A tryptophan on a strand of the target marked this site, together with a phenylalanine, a helical lysine and an alanine-rich stretch of helix. The target was a bacterial alpha-D-phosphohexomutase C-terminal domain-containing protein, and the binder was a nanobody. All structures were computed models, and all binding outcomes were predictions drawn from them, not measurements.

Target sequence: MLNYSLFPSSGEINSKLDHPKAAIDRVFLAYEAAAENIDYTDGISMEFADWRFNLRSSNTEPVVRLNVESRGDEALMQEKITAILALLRG

Starting nanobody: QLQLVESGGGLVQAGGSMRLSCAASGTIDDYRMGWHRQAPGKQRELVAKIKGATPELDDSVKGRFTISRDNTKNTVYLQMNSLKVEDTAVYYCAALDKQWEAIAYWGQGTQVTVSS

Numbering ran sequentially along each chain, without an antibody scheme. In the starting nanobody's CDR3 loop, Glu101 met the target's Trp51, Phe48 and Lys80, while Trp100 met Glu79 and Lys80. The binder's Leu96, Ala102 and Ile103, with Lys49 from CDR2, lined the alanine-rich helix. Framework residues Gln43, Arg44 and Leu46 contacted target Asp25, Leu29 and Ala33, respectively.

## Variant 1

Three CDR3 mutations came together: leucine 96 to valine, glutamate 101 to glutamine and isoleucine 103 to leucine. Computed binding went down sharply from the start. The variant could not be placed reliably. Neutralizing the salt-bridge partner of target Lys80 was a plausible cause, though the three effects were inseparable.

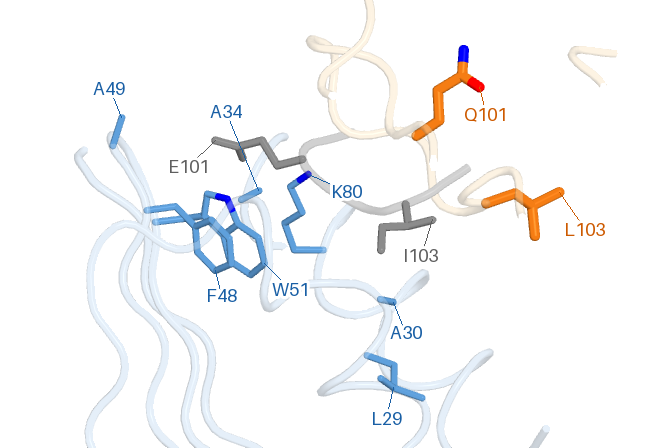
Glutamate 101 to glutamine and isoleucine 103 to leucine, overlaid on the earlier pose, with old side chains gray, new ones orange and target residues, including Ala30, Trp51 and Lys80, blue. Each close-up shows one of several predicted models, with close polar atoms joined by dashes; the text goes by what most predictions agree on, which may be fewer bonds.

## Variant 2

With lysine 49 to aspartate, glutamate 101 to arginine and isoleucine 103 to leucine, the nanobody was predicted to bind far more weakly. No dependable complex emerged. Either charge reversal could have contributed: aspartate could not donate Lys49's hydrogen bond to the target's Ala33 backbone, and arginine would face the target's positive Lys80.

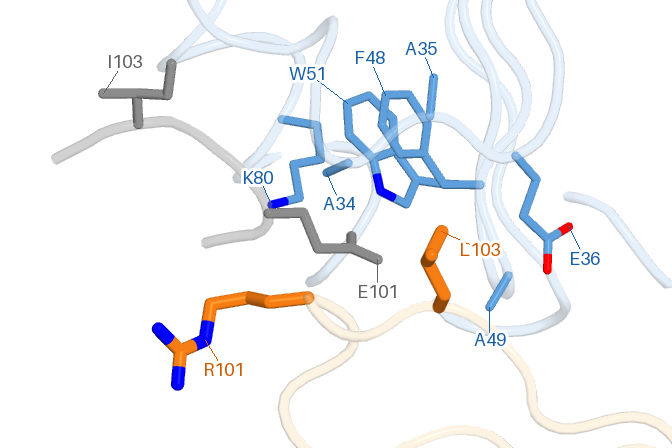
Glutamate 101 to arginine and isoleucine 103 to leucine, with target Phe48, Trp51 and Lys80.

## Variant 3

Methionine 33 to valine in CDR1 accompanied glutamate 101 to glutamine and alanine 102 to proline. The predicted effect was strongly negative, and the binding geometry was uncertain. Met33 had made no lasting target contact, so the lost charge, or a proline constraining the loop against target Ala30 and Tyr31, seemed likelier explanations.

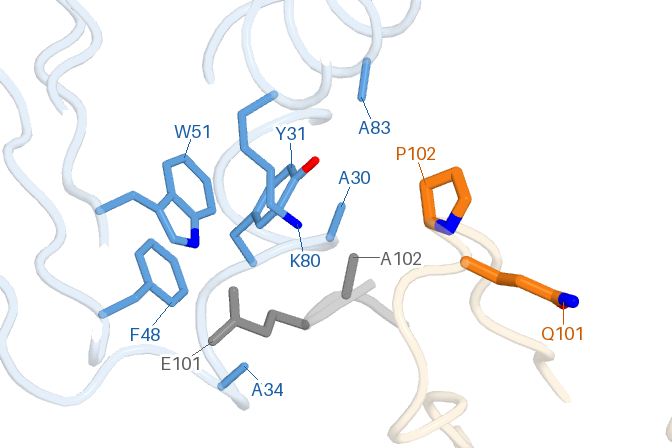
Glutamate 101 to glutamine and alanine 102 to proline, laid onto the earlier pose beside target Ala30, Tyr31 and Lys80.

## Variant 4

On its own, glutamate 101 to lysine sent computed binding steeply down. Glutamate had rested against target Phe48, accepted a hydrogen bond from Trp51 and paired with Lys80. Lysine, which yielded no trustworthy placement, could replace neither polar interaction and probably repelled Lys80.

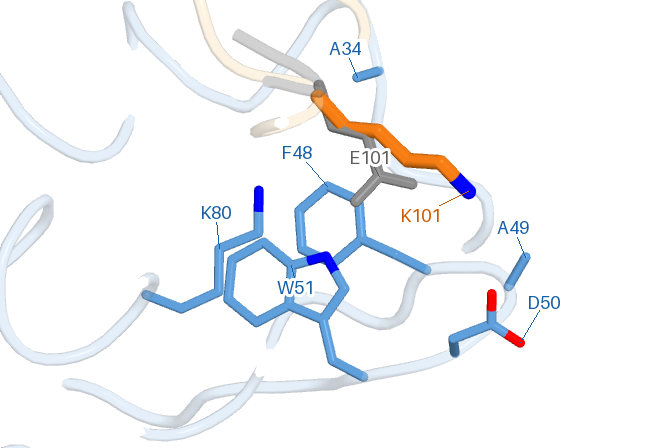
Glutamate 101 to lysine, with target Phe48, Trp51 and Lys80.

## Variant 5

After glutamine 99 to tryptophan in CDR3, the modelled interface deteriorated. Glutamine had only grazed target Lys80, and the variant's position was unresolved, so the contacts did not explain the loss.

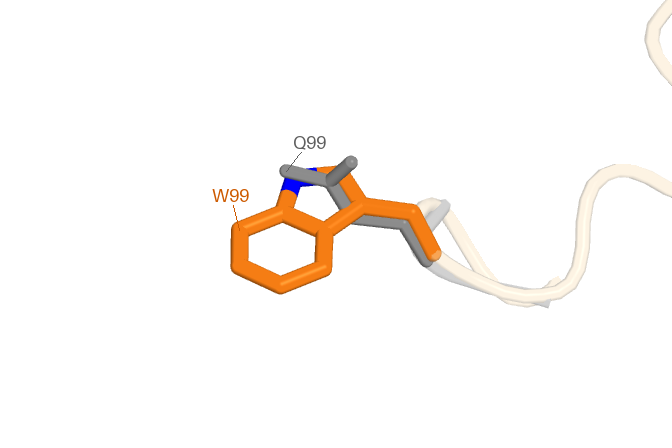
Glutamine 99 to tryptophan, with no target residue near enough to draw.

## Variant 6

Leucine 96 to tryptophan had a negative predicted effect. Leucine had fitted against the methyl groups of target Ala33 and Ala34. A rigid double ring may have been hard to accommodate so near the helix, although no reliable structure was available to confirm this.

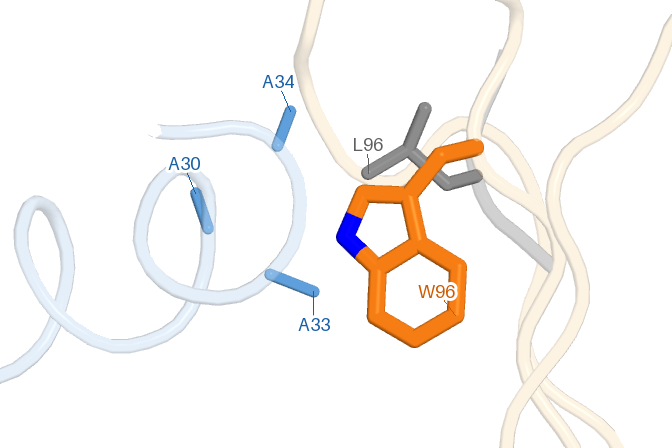
Leucine 96 to tryptophan, with target Ala30, Ala33 and Ala34.

## Variant 7

Changing alanine 102 to leucine gave a nanobody predicted to bind much more weakly. Alanine had nestled against target Ala30 and Tyr31, whereas the variant found no clear docking position. The space probably suited a methyl group and little more.

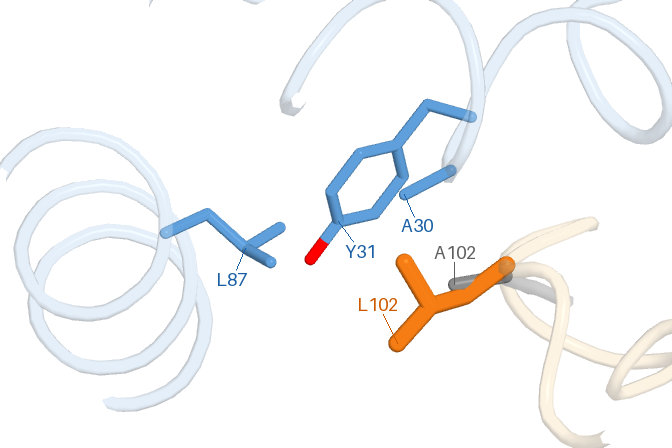
Alanine 102 to leucine, superimposed on the earlier pose near target Ala30, Tyr31 and Leu87.

## Variant 8

The mutation was glutamate 101 to methionine, and computed binding went far down. The complex was poorly defined. Methionine could in principle lie against target Phe48, but offered no charge for Lys80 and only a poor hydrogen-bond acceptor for Trp51.

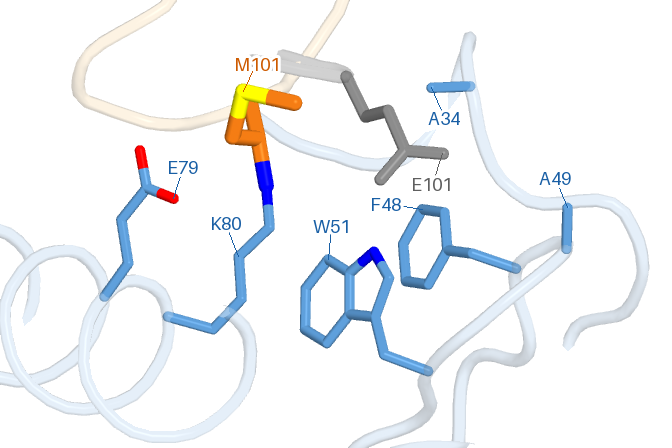
Glutamate 101 to methionine, with target Phe48, Trp51 and Lys80.

## Variant 9

With tryptophan 100 to leucine, the modelled interface improved greatly. This CDR3 position kept its backbone hydrogen bond to target Lys80 and gave up its packing against Glu79. No new contact explained the gain, though the smaller side chain may have let the loop settle more easily. The Leu100 variant became the best design so far.

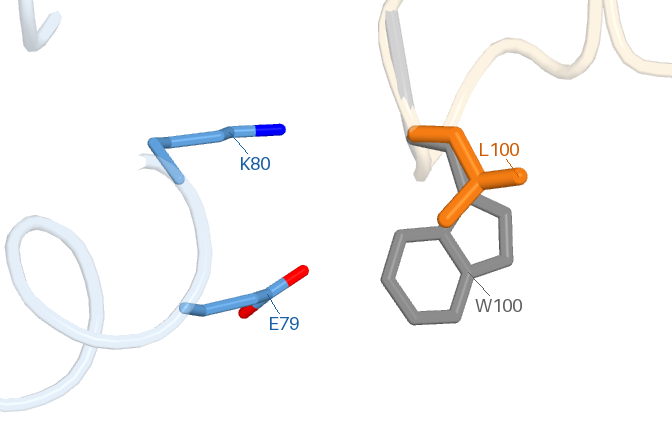
Tryptophan 100 to leucine, with target Glu79 and Lys80.

## Variant 10

On the Leu100 background, glutamate 101 to leucine had a large negative predicted effect. The nanobody no longer took up a definite position. Although target Phe48 and Trp51 offered hydrophobic surfaces, leucine presumably could not make up for the missing hydrogen bond and salt bridge.

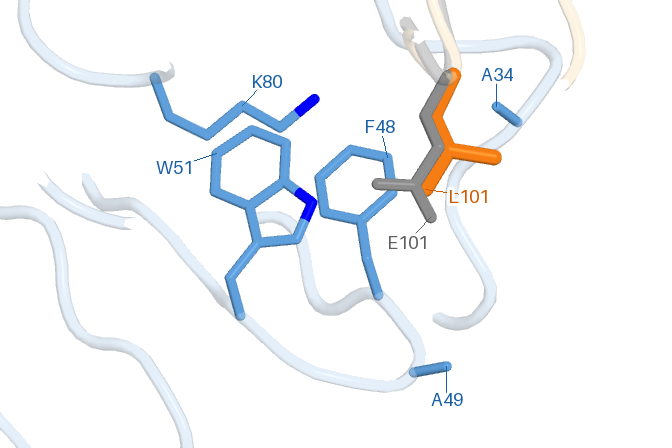
Glutamate 101 to leucine, overlaid on the earlier pose with target Phe48, Trp51 and Lys80.

## Variant 11

The variant carrying lysine 49 to methionine in CDR2 was predicted to bind more tightly. A hydrogen bond to the backbone of target Ala33 gave way to packing against the same residue. Methionine may have covered this nonpolar spot without the cost of stripping water from a charge. Met49 joined Leu100 in the best design so far.

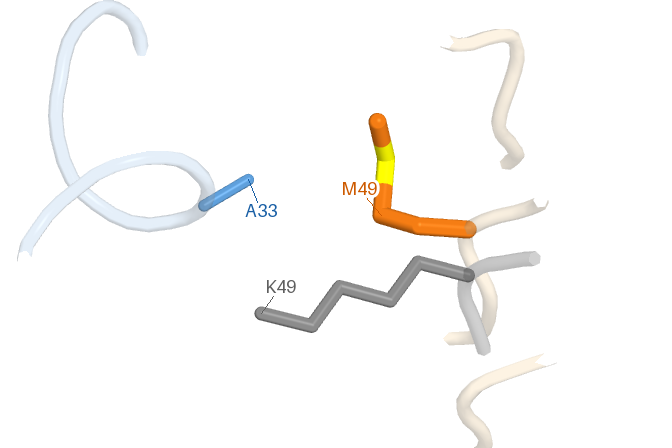
Lysine 49 to methionine, with target Ala33.

## Variant 12

Leucine 96 to phenylalanine made the modelled interface deteriorate severely. The ring retained contact with target Ala34 but lost Ala33. The binder's Leu46 and Met49 also came off Ala33, and its Glu101 stopped packing against target Phe48. These wider losses suggested that the ring had shifted the nanobody on the site.

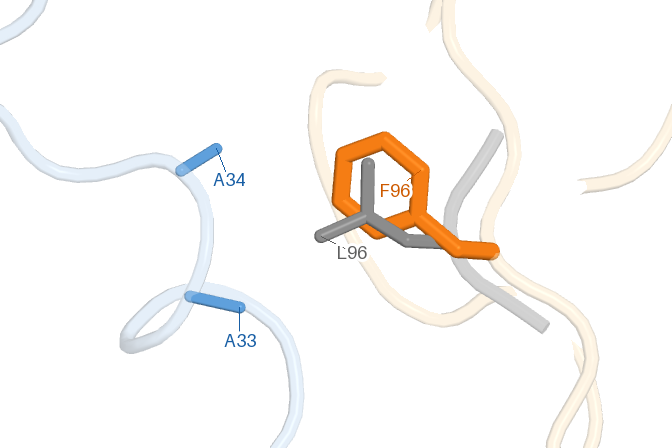
Leucine 96 to phenylalanine, with target Ala33 and Ala34.

## Variant 13

This variant combined methionine 49 to lysine, leucine 100 to arginine and glutamate 101 to leucine. Computed binding dropped sharply, leaving no credible arrangement to inspect. Lys49 and Leu101 had each been the poorer option in single comparisons, so the result said little about Arg100.

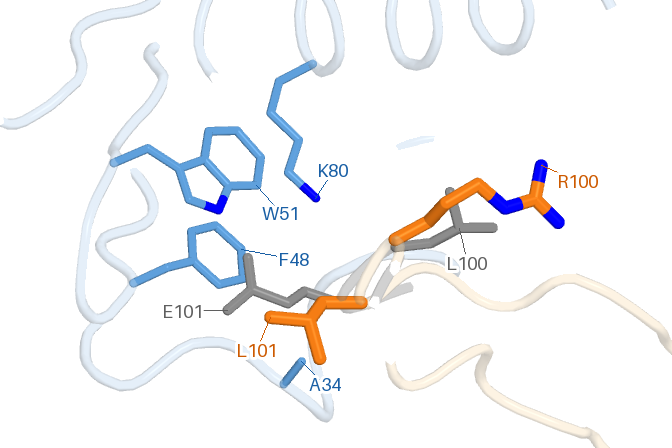
Glutamate 101 to leucine and leucine 100 to arginine, laid onto the earlier pose near target Phe48, Trp51 and Lys80.

## Variant 14

Arginine 32 to leucine in CDR1 came with leucine 96 to tyrosine and glutamate 101 to isoleucine. The predicted effect was heavily negative, and the new contacts could not be assigned. Arg32 had only brushed target Ala33 and Ala34, so suspicion fell mainly on the two CDR3 mutations.

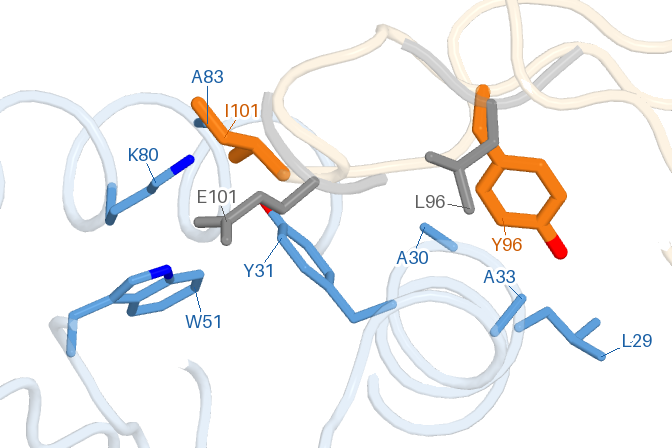
Glutamate 101 to isoleucine and leucine 96 to tyrosine, superimposed on the earlier pose with target Ala33, Trp51 and Lys80.

## Variant 15

With glutamate 101 to glutamine alone, the nanobody was predicted to bind far more weakly. It had no settled orientation on the target. Because glutamine preserved roughly the same shape and could still form hydrogen bonds, this was the clearest indication that the negative charge facing target Lys80 mattered.

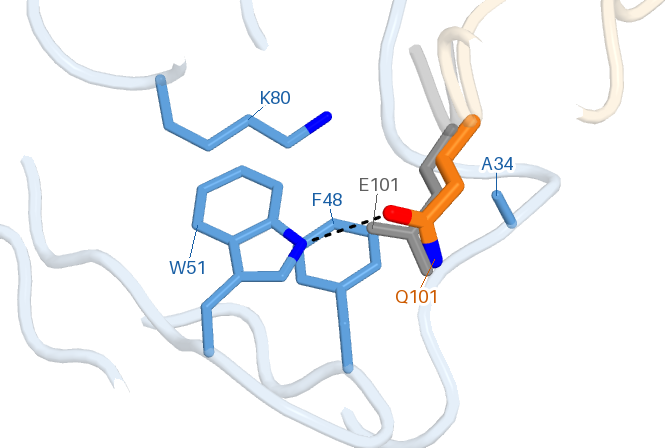
Glutamate 101 to glutamine, with target Phe48, Trp51 and Lys80.

## Variant 16

Together, glutamine 99 to tyrosine, leucine 100 to arginine and isoleucine 103 to asparagine drove computed binding far down. No convincing complex formed, even with Glu101 retained. Leu100 and Ile103 had made backbone hydrogen bonds to target Lys80 and Ala30, respectively. The new side chains may have disturbed that loop geometry, or arginine may have repelled Lys80.

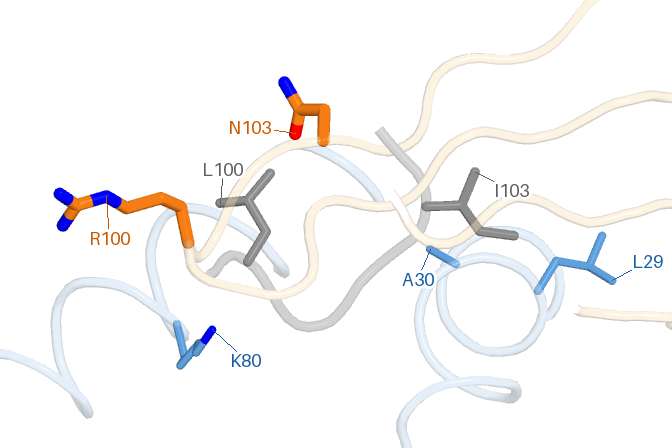
Isoleucine 103 to asparagine and leucine 100 to arginine, overlaid on the earlier pose with target Leu29, Ala30 and Lys80.

## Variant 17

For leucine 96 to tyrosine alone, the predicted effect was strongly negative. Leucine's fit against target Ala33 and Ala34 gave way to an uncertain placement. All three aromatic replacements had now fared worse, suggesting that this surface suited a branched aliphatic chain better than a ring.

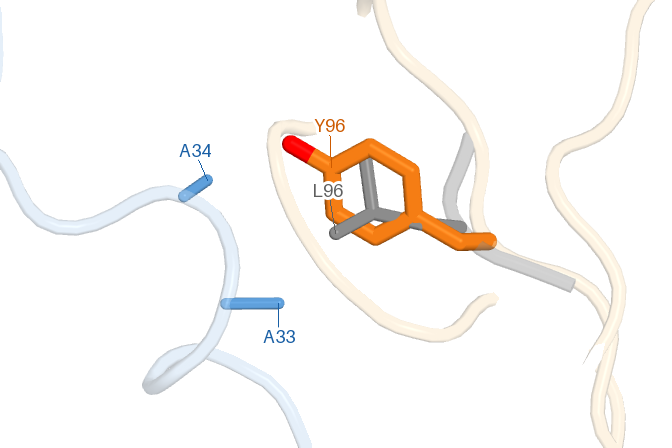
Leucine 96 to tyrosine, with target Ala33 and Ala34.

## Variant 18

Methionine 33 to phenylalanine in CDR1 was combined with lysine 51 to methionine and glutamate 56 to lysine in CDR2. Computed binding went up. None of the original residues had held a steady target contact. Now Lys56 hydrogen-bonded to the backbone of target Ala33, Met51 lightly touched target Ala33 and Ala34, and the binder's Phe33 still had no lasting contact. Its Ile103 also gained packing against target Ala30.

Lys56 may have taken over the role once played by Lys49, but no mutation could be credited separately. All three were carried forward.

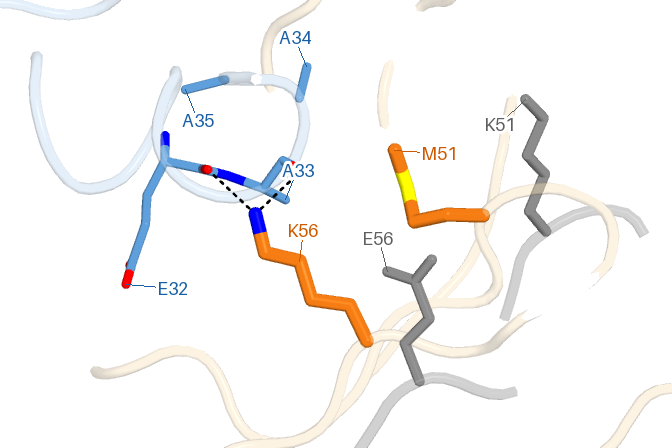
Glutamate 56 to lysine and lysine 51 to methionine, with target Glu32, Ala33, Ala34 and Ala35.

## Variant 19

Following glutamate 101 to valine, the modelled interface deteriorated greatly. The binding mode was undetermined. Short and nonpolar, valine presumably left target Trp51 and Lys80 without their polar partner, and Glu101 was kept.

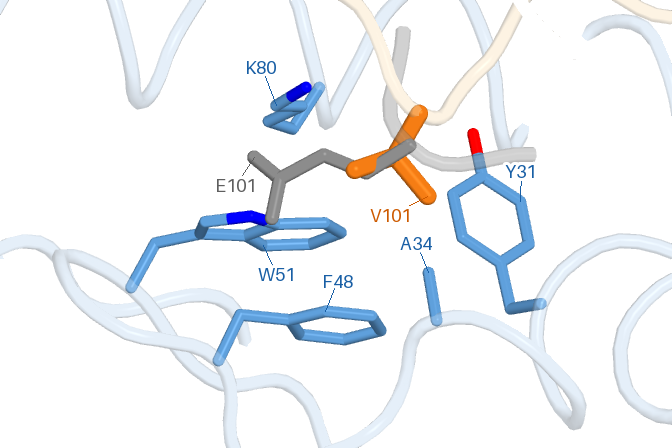
Glutamate 101 to valine, laid onto the earlier pose with target Phe48, Trp51 and Lys80.

## The best design and what the predictions favored

Variant 18 was the best overall and was predicted to bind far more tightly than the start. It carried Phe33, Met49, Met51, Lys56 and Leu100.

Final nanobody: QLQLVESGGGLVQAGGSMRLSCAASGTIDDYRFGWHRQAPGKQRELVAMIMGATPKLDDSVKGRFTISRDNTKNTVYLQMNSLKVEDTAVYYCAALDKQLEAIAYWGQGTQVTVSS

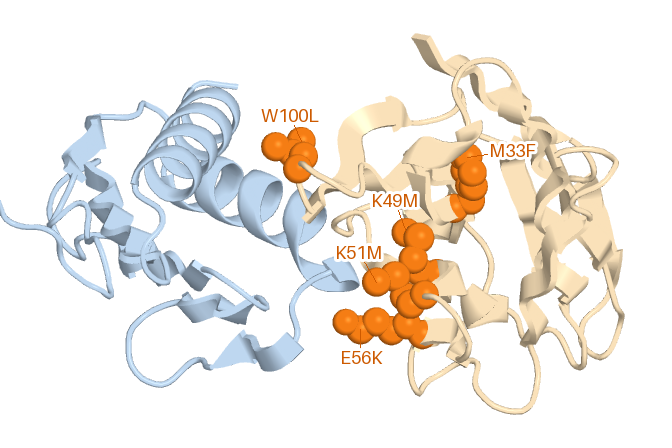
The whole final complex, with the target pale blue, the binder pale orange and side chains that differ from the start as orange spheres.

Above all, the predictions favored glutamate at binder position 101, where it packed against target Phe48, hydrogen-bonded to Trp51 and formed a salt bridge with Lys80. Beside it, they preferred leucine to tryptophan at 100 and a small alanine at 102, against target Ala30 and Tyr31. In the well-defined final model, backbone hydrogen bonds tied Gln99 and Leu100 to target Lys80, and Ile103 to target Ala30.

Along the alanine-rich helix, the models favored aliphatic cover: Leu96 over target Ala33 and Ala34, with Met49 and Leu46 also on Ala33. Lys56 supplied a hydrogen bond to the helix backbone, though it was tested only alongside Phe33 and Met51. The unvaried framework completed the interface, with Gln43 bonding to target Asp25, and Arg44 and Trp106 resting on target Leu29.

The changes to avoid, according to these predictions, were a neutral or positive residue at binder position 101, an aromatic ring at 96, tryptophan at 99 and added bulk at 102.